# Recognition of an Arginine-Rich Site on a Bacteroidales Pyrophosphokinase

An arginine on a surface loop marks this site on 2-amino-4-hydroxy-6-hydroxymethyldihydropteridine pyrophosphokinase, a folate-pathway enzyme from Bacteroidales. Other arginines flank it, and an exposed strand runs nearby. The binder is an 82-residue miniprotein.

Target sequence: MAEVYLLLGSNLGDRKANLKRALAMLDTALGPRKKQSGMLDNKALGFEGPDFLNCVARYRTRRRPNTILRICKEIEYKMGRRETPEFAPDGRRIFHNRIIDIDILLYCPAATPKQSIHVDSPELTLPHPQIESRSFVKPLLKEVL

Starting binder: QKAIYVEYDEEEGIAMLYFPHKGDVYYTDLNKEQSKDFMKEAKKYGKKLPELSSEEYRKILEKIAKKYGLKKVIKLLKLLDQ

A model of the two together, with the target as the first chain:
Amino acid sequence: MAEVYLLLGSNLGDRKANLKRALAMLDTALGPRKKQSGMLDNKALGFEGPDFLNCVARYRTRRRPNTILRICKEIEYKMGRRETPEFAPDGRRIFHNRIIDIDILLYCPAATPKQSIHVDSPELTLPHPQIESRSFVKPLLKEVL
Amino acid sequence: QKAIYVEYDEEEGIAMLYFPHKGDVYYTDLNKEQSKDFMKEAKKYGKKLPELSSEEYRKILEKIAKKYGLKKVIKLLKLLDQ
């Protein structure tokens, strides 16, 4: 058993509905949500960057880290399946905003419940770098500790 | 004393490896083939996984890492000596 902390974000369409839908899919895949932070509108708080609405969710699960990563990627794909690559007239690829992003922030096994494991692989880095690089992440994470 | 510990994901057949060191816990896992061999070696001790000692885990992991050339596992085992 482990406690996993997920960062969800949406900057396209009905952002609140997108977060709620992703959380419902996570509940199905990982079991009942143990805790959730409030939803933070980065623009409303003066943070720079795209108009993300973010929250952090905490789950207790028996899934290993790479399985949780696969689940997150599947949800992102299912929710963003209708997006297709587009190109500018000069041939440059246009990157669209995402309906949903789901990142694993921390994975805390029951044997060390106050410590995230360290993972350093091509597909997964834990603790997630955004905890240190994005100032809004720590406050949201604190709401679900 | 912090100790190596291993959890087995019965659904996927994957051994999950945890290496506590100086307040951190480093993680990697084995693939299905490697995990099968790990469990075969562990069974020789006649104990359940949680009952194996760190030294027993180290011996098994050294054998598996040598057989499959698992550089990350070797690095993590050496980390514990620091």

All structures and outcomes here are computed predictions, with no assay behind them.

The arginine is target R64, flanked by R63 and R70. At the outset, binder E11, E12 and D29 form salt bridges with this cluster, while the binder's third strand pairs with the target backbone at H118. Each round applies substitutions to the template, the best design so far, and is judged against it.

## Round 1: Y5E

For the Y5E variant, the predicted strength of binding shrinks. Y5, on the binder's first strand, rests against target A111, whereas glutamate finds no lasting partner. The salt bridges to target R63 and R70 also disappear. An aromatic ring probably suits this small nonpolar surface better than a charge does. The starting design remains the template.

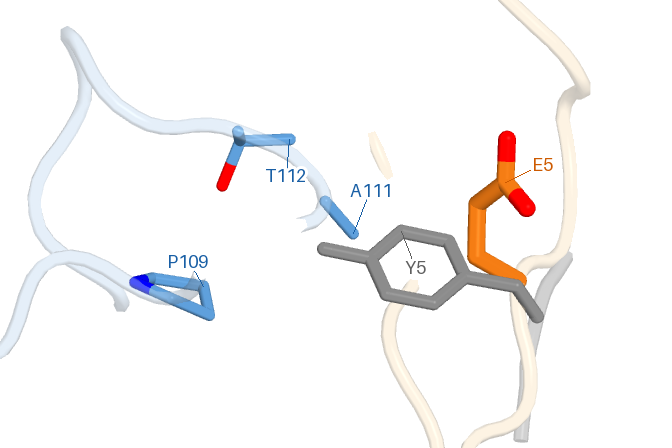
Y5E near target P109, A111 and T112, with the old side chain gray, the new one orange and target residues blue. Dashes in these pictures mark polar contacts in a single prediction; the description keeps to bonds found in a majority of the models.

## Round 2: E11D, E12N and K72R

E11D, E12N and K72R together bring a predicted loss in complex formation. In the binder loop, E11 gives up its salt bridge to target R63, and position 12 loses its hold on target R64, R70 and T67. On the third helix, R72 only grazes target D120, whose backbone the lysine hydrogen-bonds. A new bridge from binder D9 to R64 does not compensate. Lost loop charge is a plausible cause, though no substitution is isolated here.

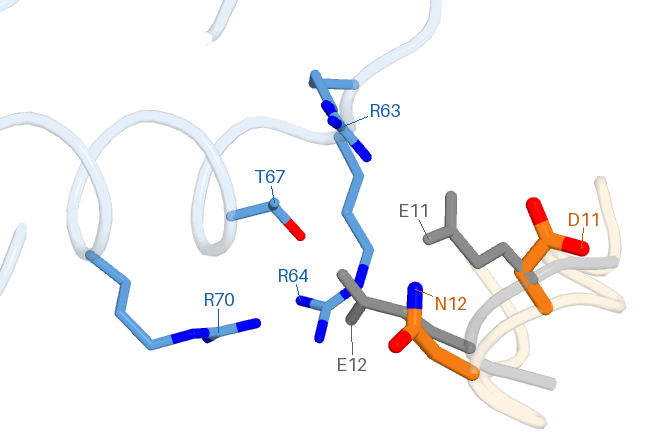
E12N and E11D beside target R63, R64, T67 and R70.

## Round 3: Y18M

Once Y18M is introduced, the design is predicted to become a much weaker binder. Y18, on the second strand, lies against target P109 and I117; methionine reaches only P109. Binder Y26 and Y27 also lose their packing and backbone pairing, respectively, with target H118. The broad, rigid ring may brace the neighboring strand in a way a flexible chain cannot.

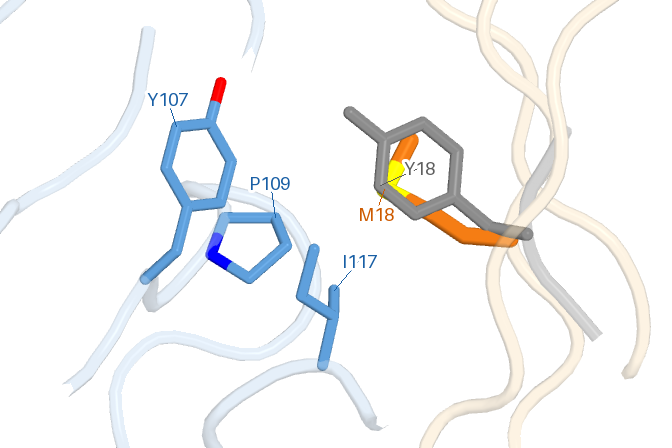
Y18M with target Y107, P109 and I117.

## Round 4: D29E

With D29E, the modelled strength of binding grows. This third-strand position keeps its salt bridge to target R64, and the longer side chain now also packs against R64 and N66. Binder D9 joins in on R64, although E11 loses its bridge to target R63 and some packing elsewhere lapses. The extra methylene seems to add surface contact while preserving the charge pair. This variant becomes the template.

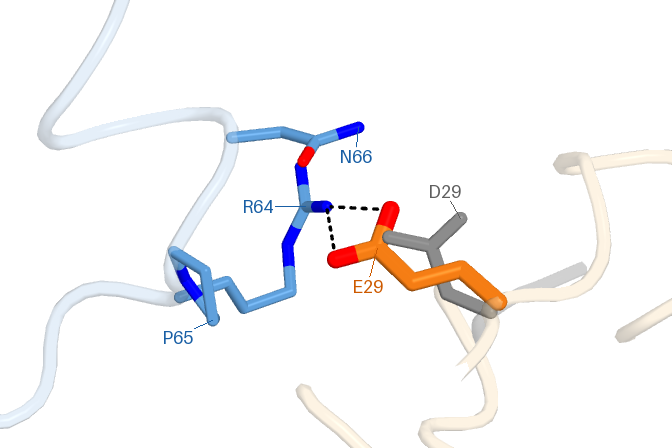
D29E beside target R64, P65 and N66.

## Round 5: Y57L

Y57L has no appreciable consequence for predicted complex formation. Neither residue at this position on the binder's second helix holds a contact with the target, which fits the indifference. The template keeps its tyrosine.

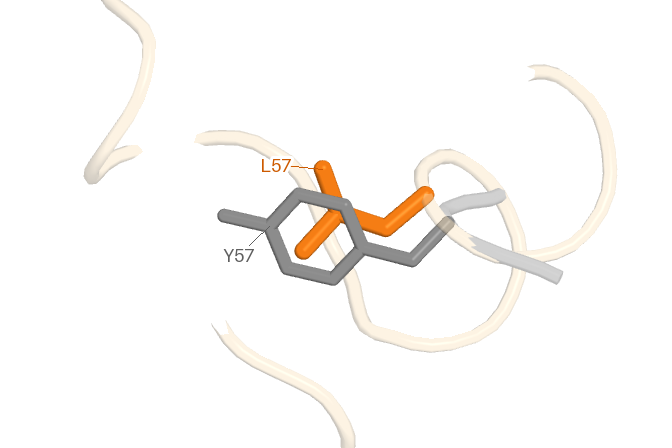
Y57L, with no target residue near enough to draw.

## Round 6: E12K, V25I and Y27N

Once E12K, V25I and Y27N are introduced, expected binding is far weaker, and the binder cannot be placed reliably. In the template, binder E12 pairs with target arginines, while V25 and Y27 hydrogen-bond to the H118 backbone and cover target I117. Y27 also covers target P65 and V119. Charge reversal and loss of the ring could each be harmful, but their effects cannot be separated from that of V25I.

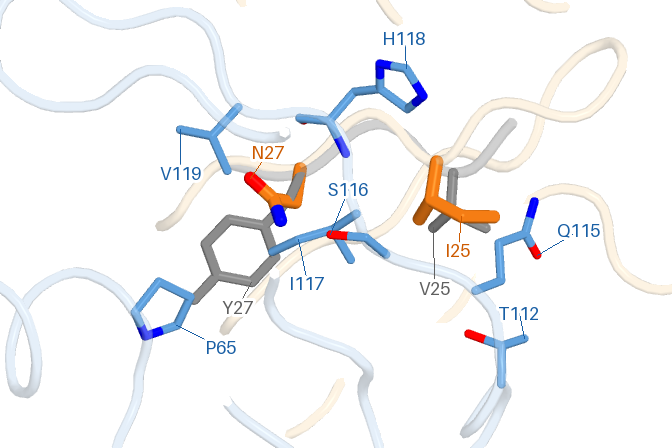
V25I and Y27N laid onto the template's pose, near target P65, I117, H118 and V119.

## Round 7: M16Y

For the M16Y variant, predicted binding strength falls sharply. Both residues at this second-strand position pack against target R64. With tyrosine, however, binder D9 and E12 lose their salt bridges to that arginine, and E7 forms one instead. The bulkier ring probably disturbs the arrangement of acids around R64. Methionine stays.

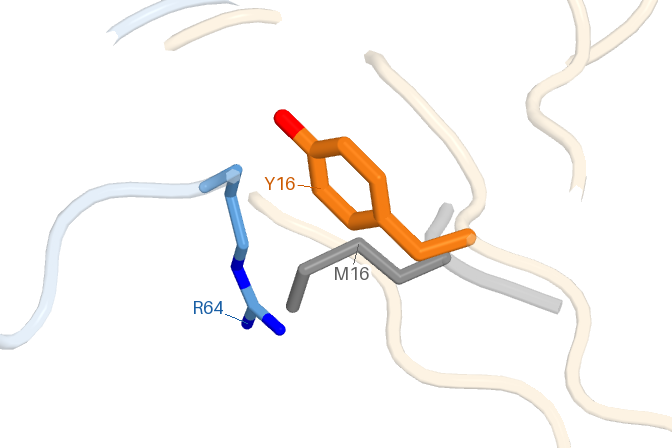
M16Y next to target R64.

## Round 8: E11D

The predicted consequence of E11D for the complex is negligible. In this template, binder E11 only brushes target R63, so the shorter aspartate, which makes no stable contact, has little to lose. Round 2 used an earlier template in which E11 still formed a bridge, so the comparison is imperfect. E11 is retained.

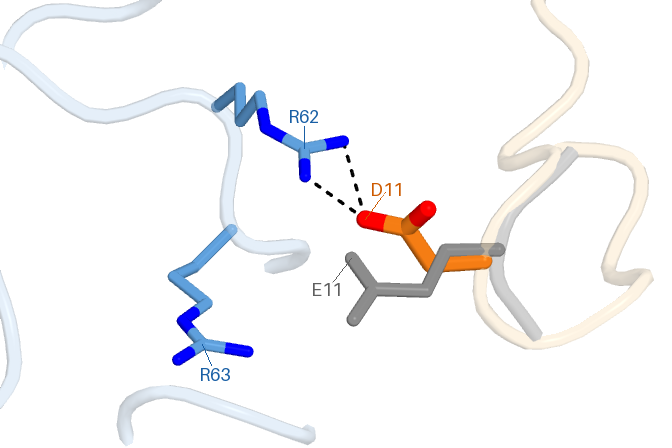
E11D near target R62 and R63.

## Round 9: D24E

Once D24E is introduced, the design is predicted to bind neither more tightly nor more weakly. Either acid, on the binder's third strand, hydrogen-bonds to target H118 and packs against it. The added length gains no new partner, and the template is unchanged.

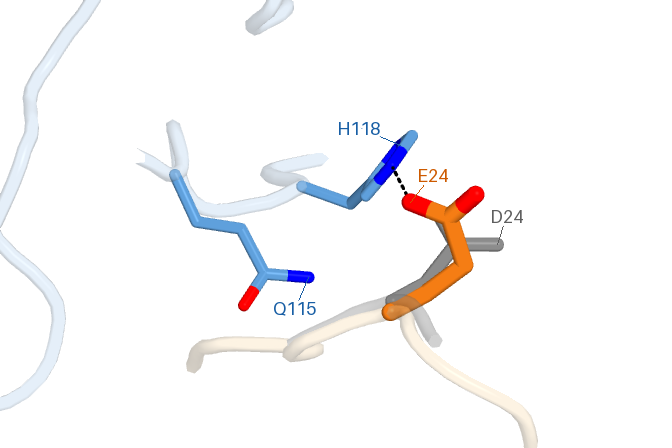
D24E beside target Q115 and H118.

## Round 10: E12R, M16Q and D24R

For the variant with E12R, M16Q and D24R, computed binding strength drops steeply, leaving no dependable model of the complex. The substitutions reverse the charges facing the target's arginines and H118, and put a polar amide where binder M16 packs on R64. Repulsion from the basic site is a reasonable inference, though the individual contributions are unresolved.

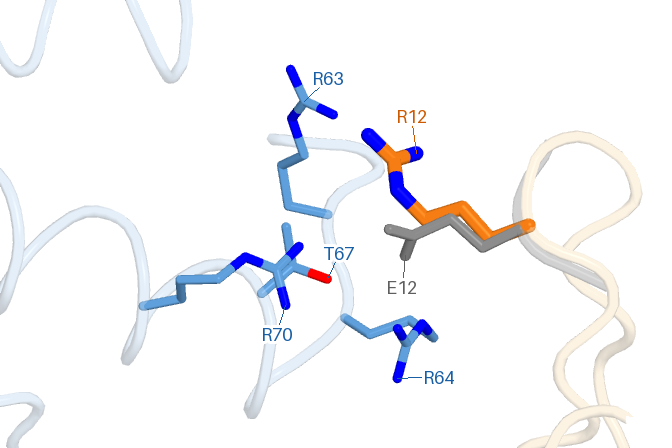
E12R laid onto the template's pose, among target R63, R64, T67 and R70.

## Round 11: D24H

D24H makes essentially no difference to predicted complex formation. Histidine still packs against target H118 but lacks the aspartate's hydrogen bond, while binder V25 gains contact with target Q115. Neither that bond nor the negative charge appears essential. The substitution is not carried forward.

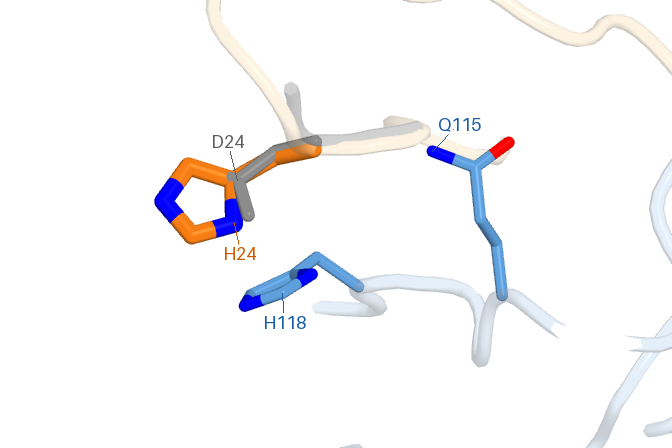
D24H beside target Q115 and H118.

## Round 12: Y5E, E12S and Y27R

Once Y5E, E12S and Y27R are introduced, the design is expected to bind far more weakly, and its placement becomes uncertain. Y5E is already unfavorable alone in round 1. Serine removes the charge that pairs with target R64 and R70, and arginine sets a cation against the nonpolar target residues P65, I117 and V119. Any of these may contribute.

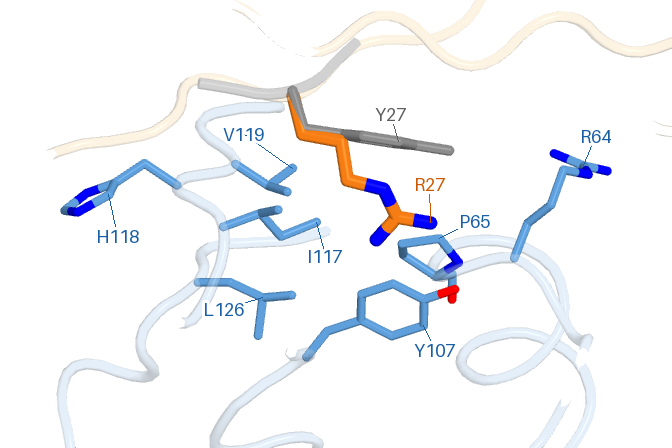
Y27R laid onto the template's pose, near target R64, P65, I117, H118 and V119.

## Round 13: Y18F, Y26L and E29Q

With Y18F, Y26L and E29Q, the modelled strength of binding shrinks greatly. Binder F18 preserves the packing on target P109 and I117, but L26 scarcely reaches H118, and Q29 offers R64 a hydrogen bond in place of a salt bridge and packing. Binder Y27 and K72 also lose their bonds to the target backbone. Both the strand pairing and the arginine contact seem to loosen, with no single substitution shown to be responsible.

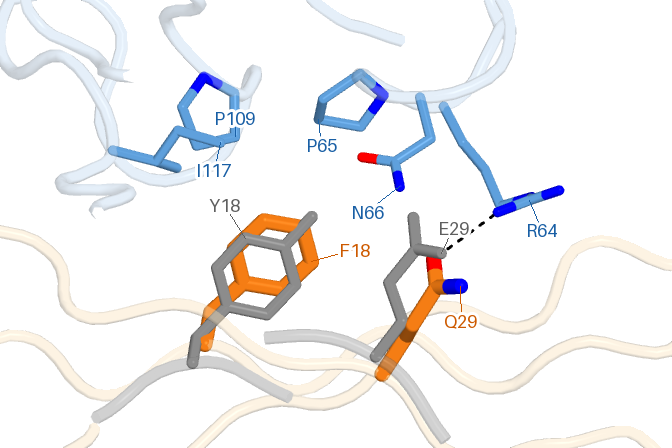
Y18F and E29Q with target R64, P65, N66, P109 and I117.

## Round 14: P20V, D24E and L79M

P20V, D24E and L79M together yield a predicted gain in complex formation. Binder E24 keeps the same contacts with target H118, and V25 picks up target Q115. Positions 20, on the second strand, and 79, on the third helix, have no persistent target contact before or after. D24E alone is neutral in round 9, and the Q115 contact also occurs in poorer variants, so the contacts do not explain the gain. All three substitutions enter the template.

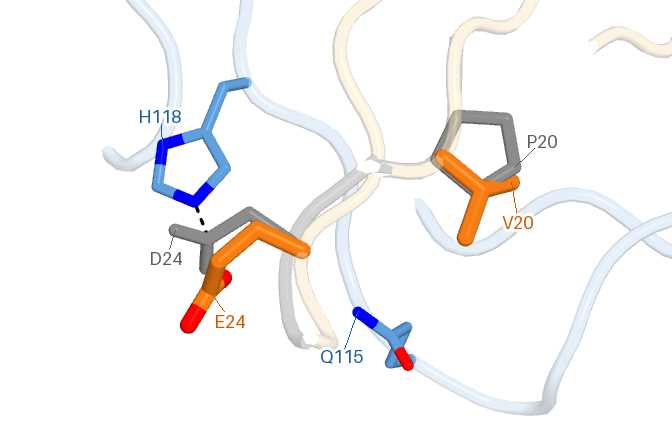
D24E and P20V, with target Q115 and H118.

## Round 15: E12K

Once E12K is introduced, the design becomes a weaker binder in the prediction. Glutamate bridges target R64 and R70 and hydrogen-bonds to T67; lysine merely skims R64. Made alone, this substitution supports the inference that the binder loop needs a negative charge here. E12 stays.

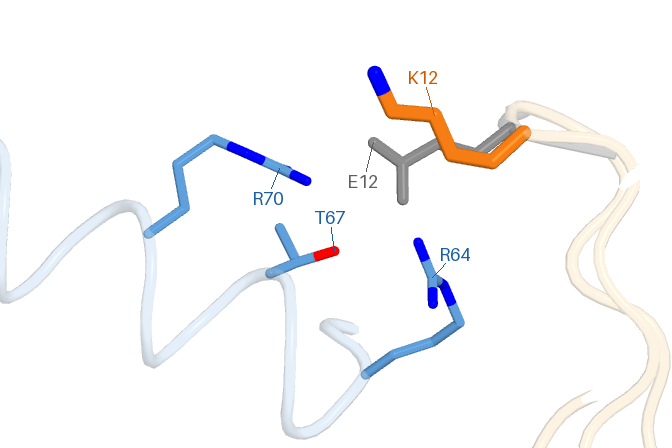
E12K facing target R64, T67 and R70.

## Round 16: E12R

For the E12R variant, predicted binding strength falls drastically, and no trustworthy pose remains. Arginine removes the same acid and presumably meets repulsion from target R64 and R70. The contacts do not establish why it fares worse than lysine. The template stands.

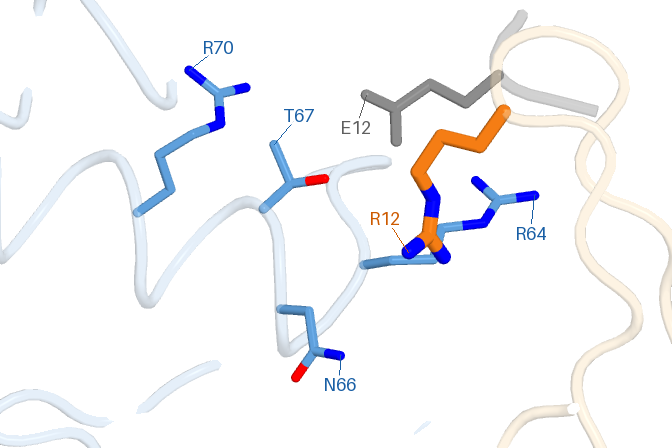
E12R near target R64, N66, T67 and R70.

## The resulting design

The best design is that of round 14, carrying P20V, D24E, D29E and L79M. It is predicted to bind far better than the starting design, with a confidently modelled interface.

Final binder: QKAIYVEYDEEEGIAMLYFVHKGEVYYTELNKEQSKDFMKEAKKYGKKLPELSSEEYRKILEKIAKKYGLKKVIKLLKMLDQ

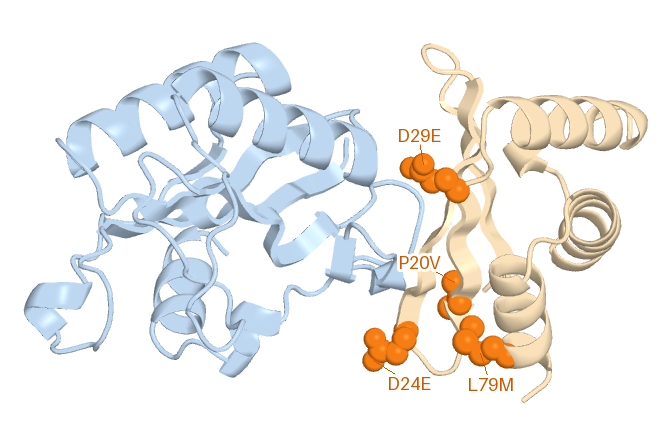
The final complex, with the target pale blue, the binder pale orange and side chains that differ from the start as orange spheres.

## What the target asks of a binder

The predictions favor acids around target R64: glutamate at binder position 12, which also reaches R70 and T67, and glutamate over aspartate at 29, with D9 in support. Beside them, flexible methionine at 16 is preferred to tyrosine.

They also favor aromatic cover for the target's nonpolar surface, with binder Y18 on P109 and I117, and Y5 near A111 and T112. Binder V25, Y26 and Y27 line the target strand around H118 and appear worth preserving, although they are only changed in combinations. Positions 11, 24 and 57 tolerate the substitutions made singly, and V20 and M79 are supported only together with E24.

The changes to avoid, by these predictions, are a positive charge at 12, a bulky ring at 16, loss of the ring at 18 and an acid at 5.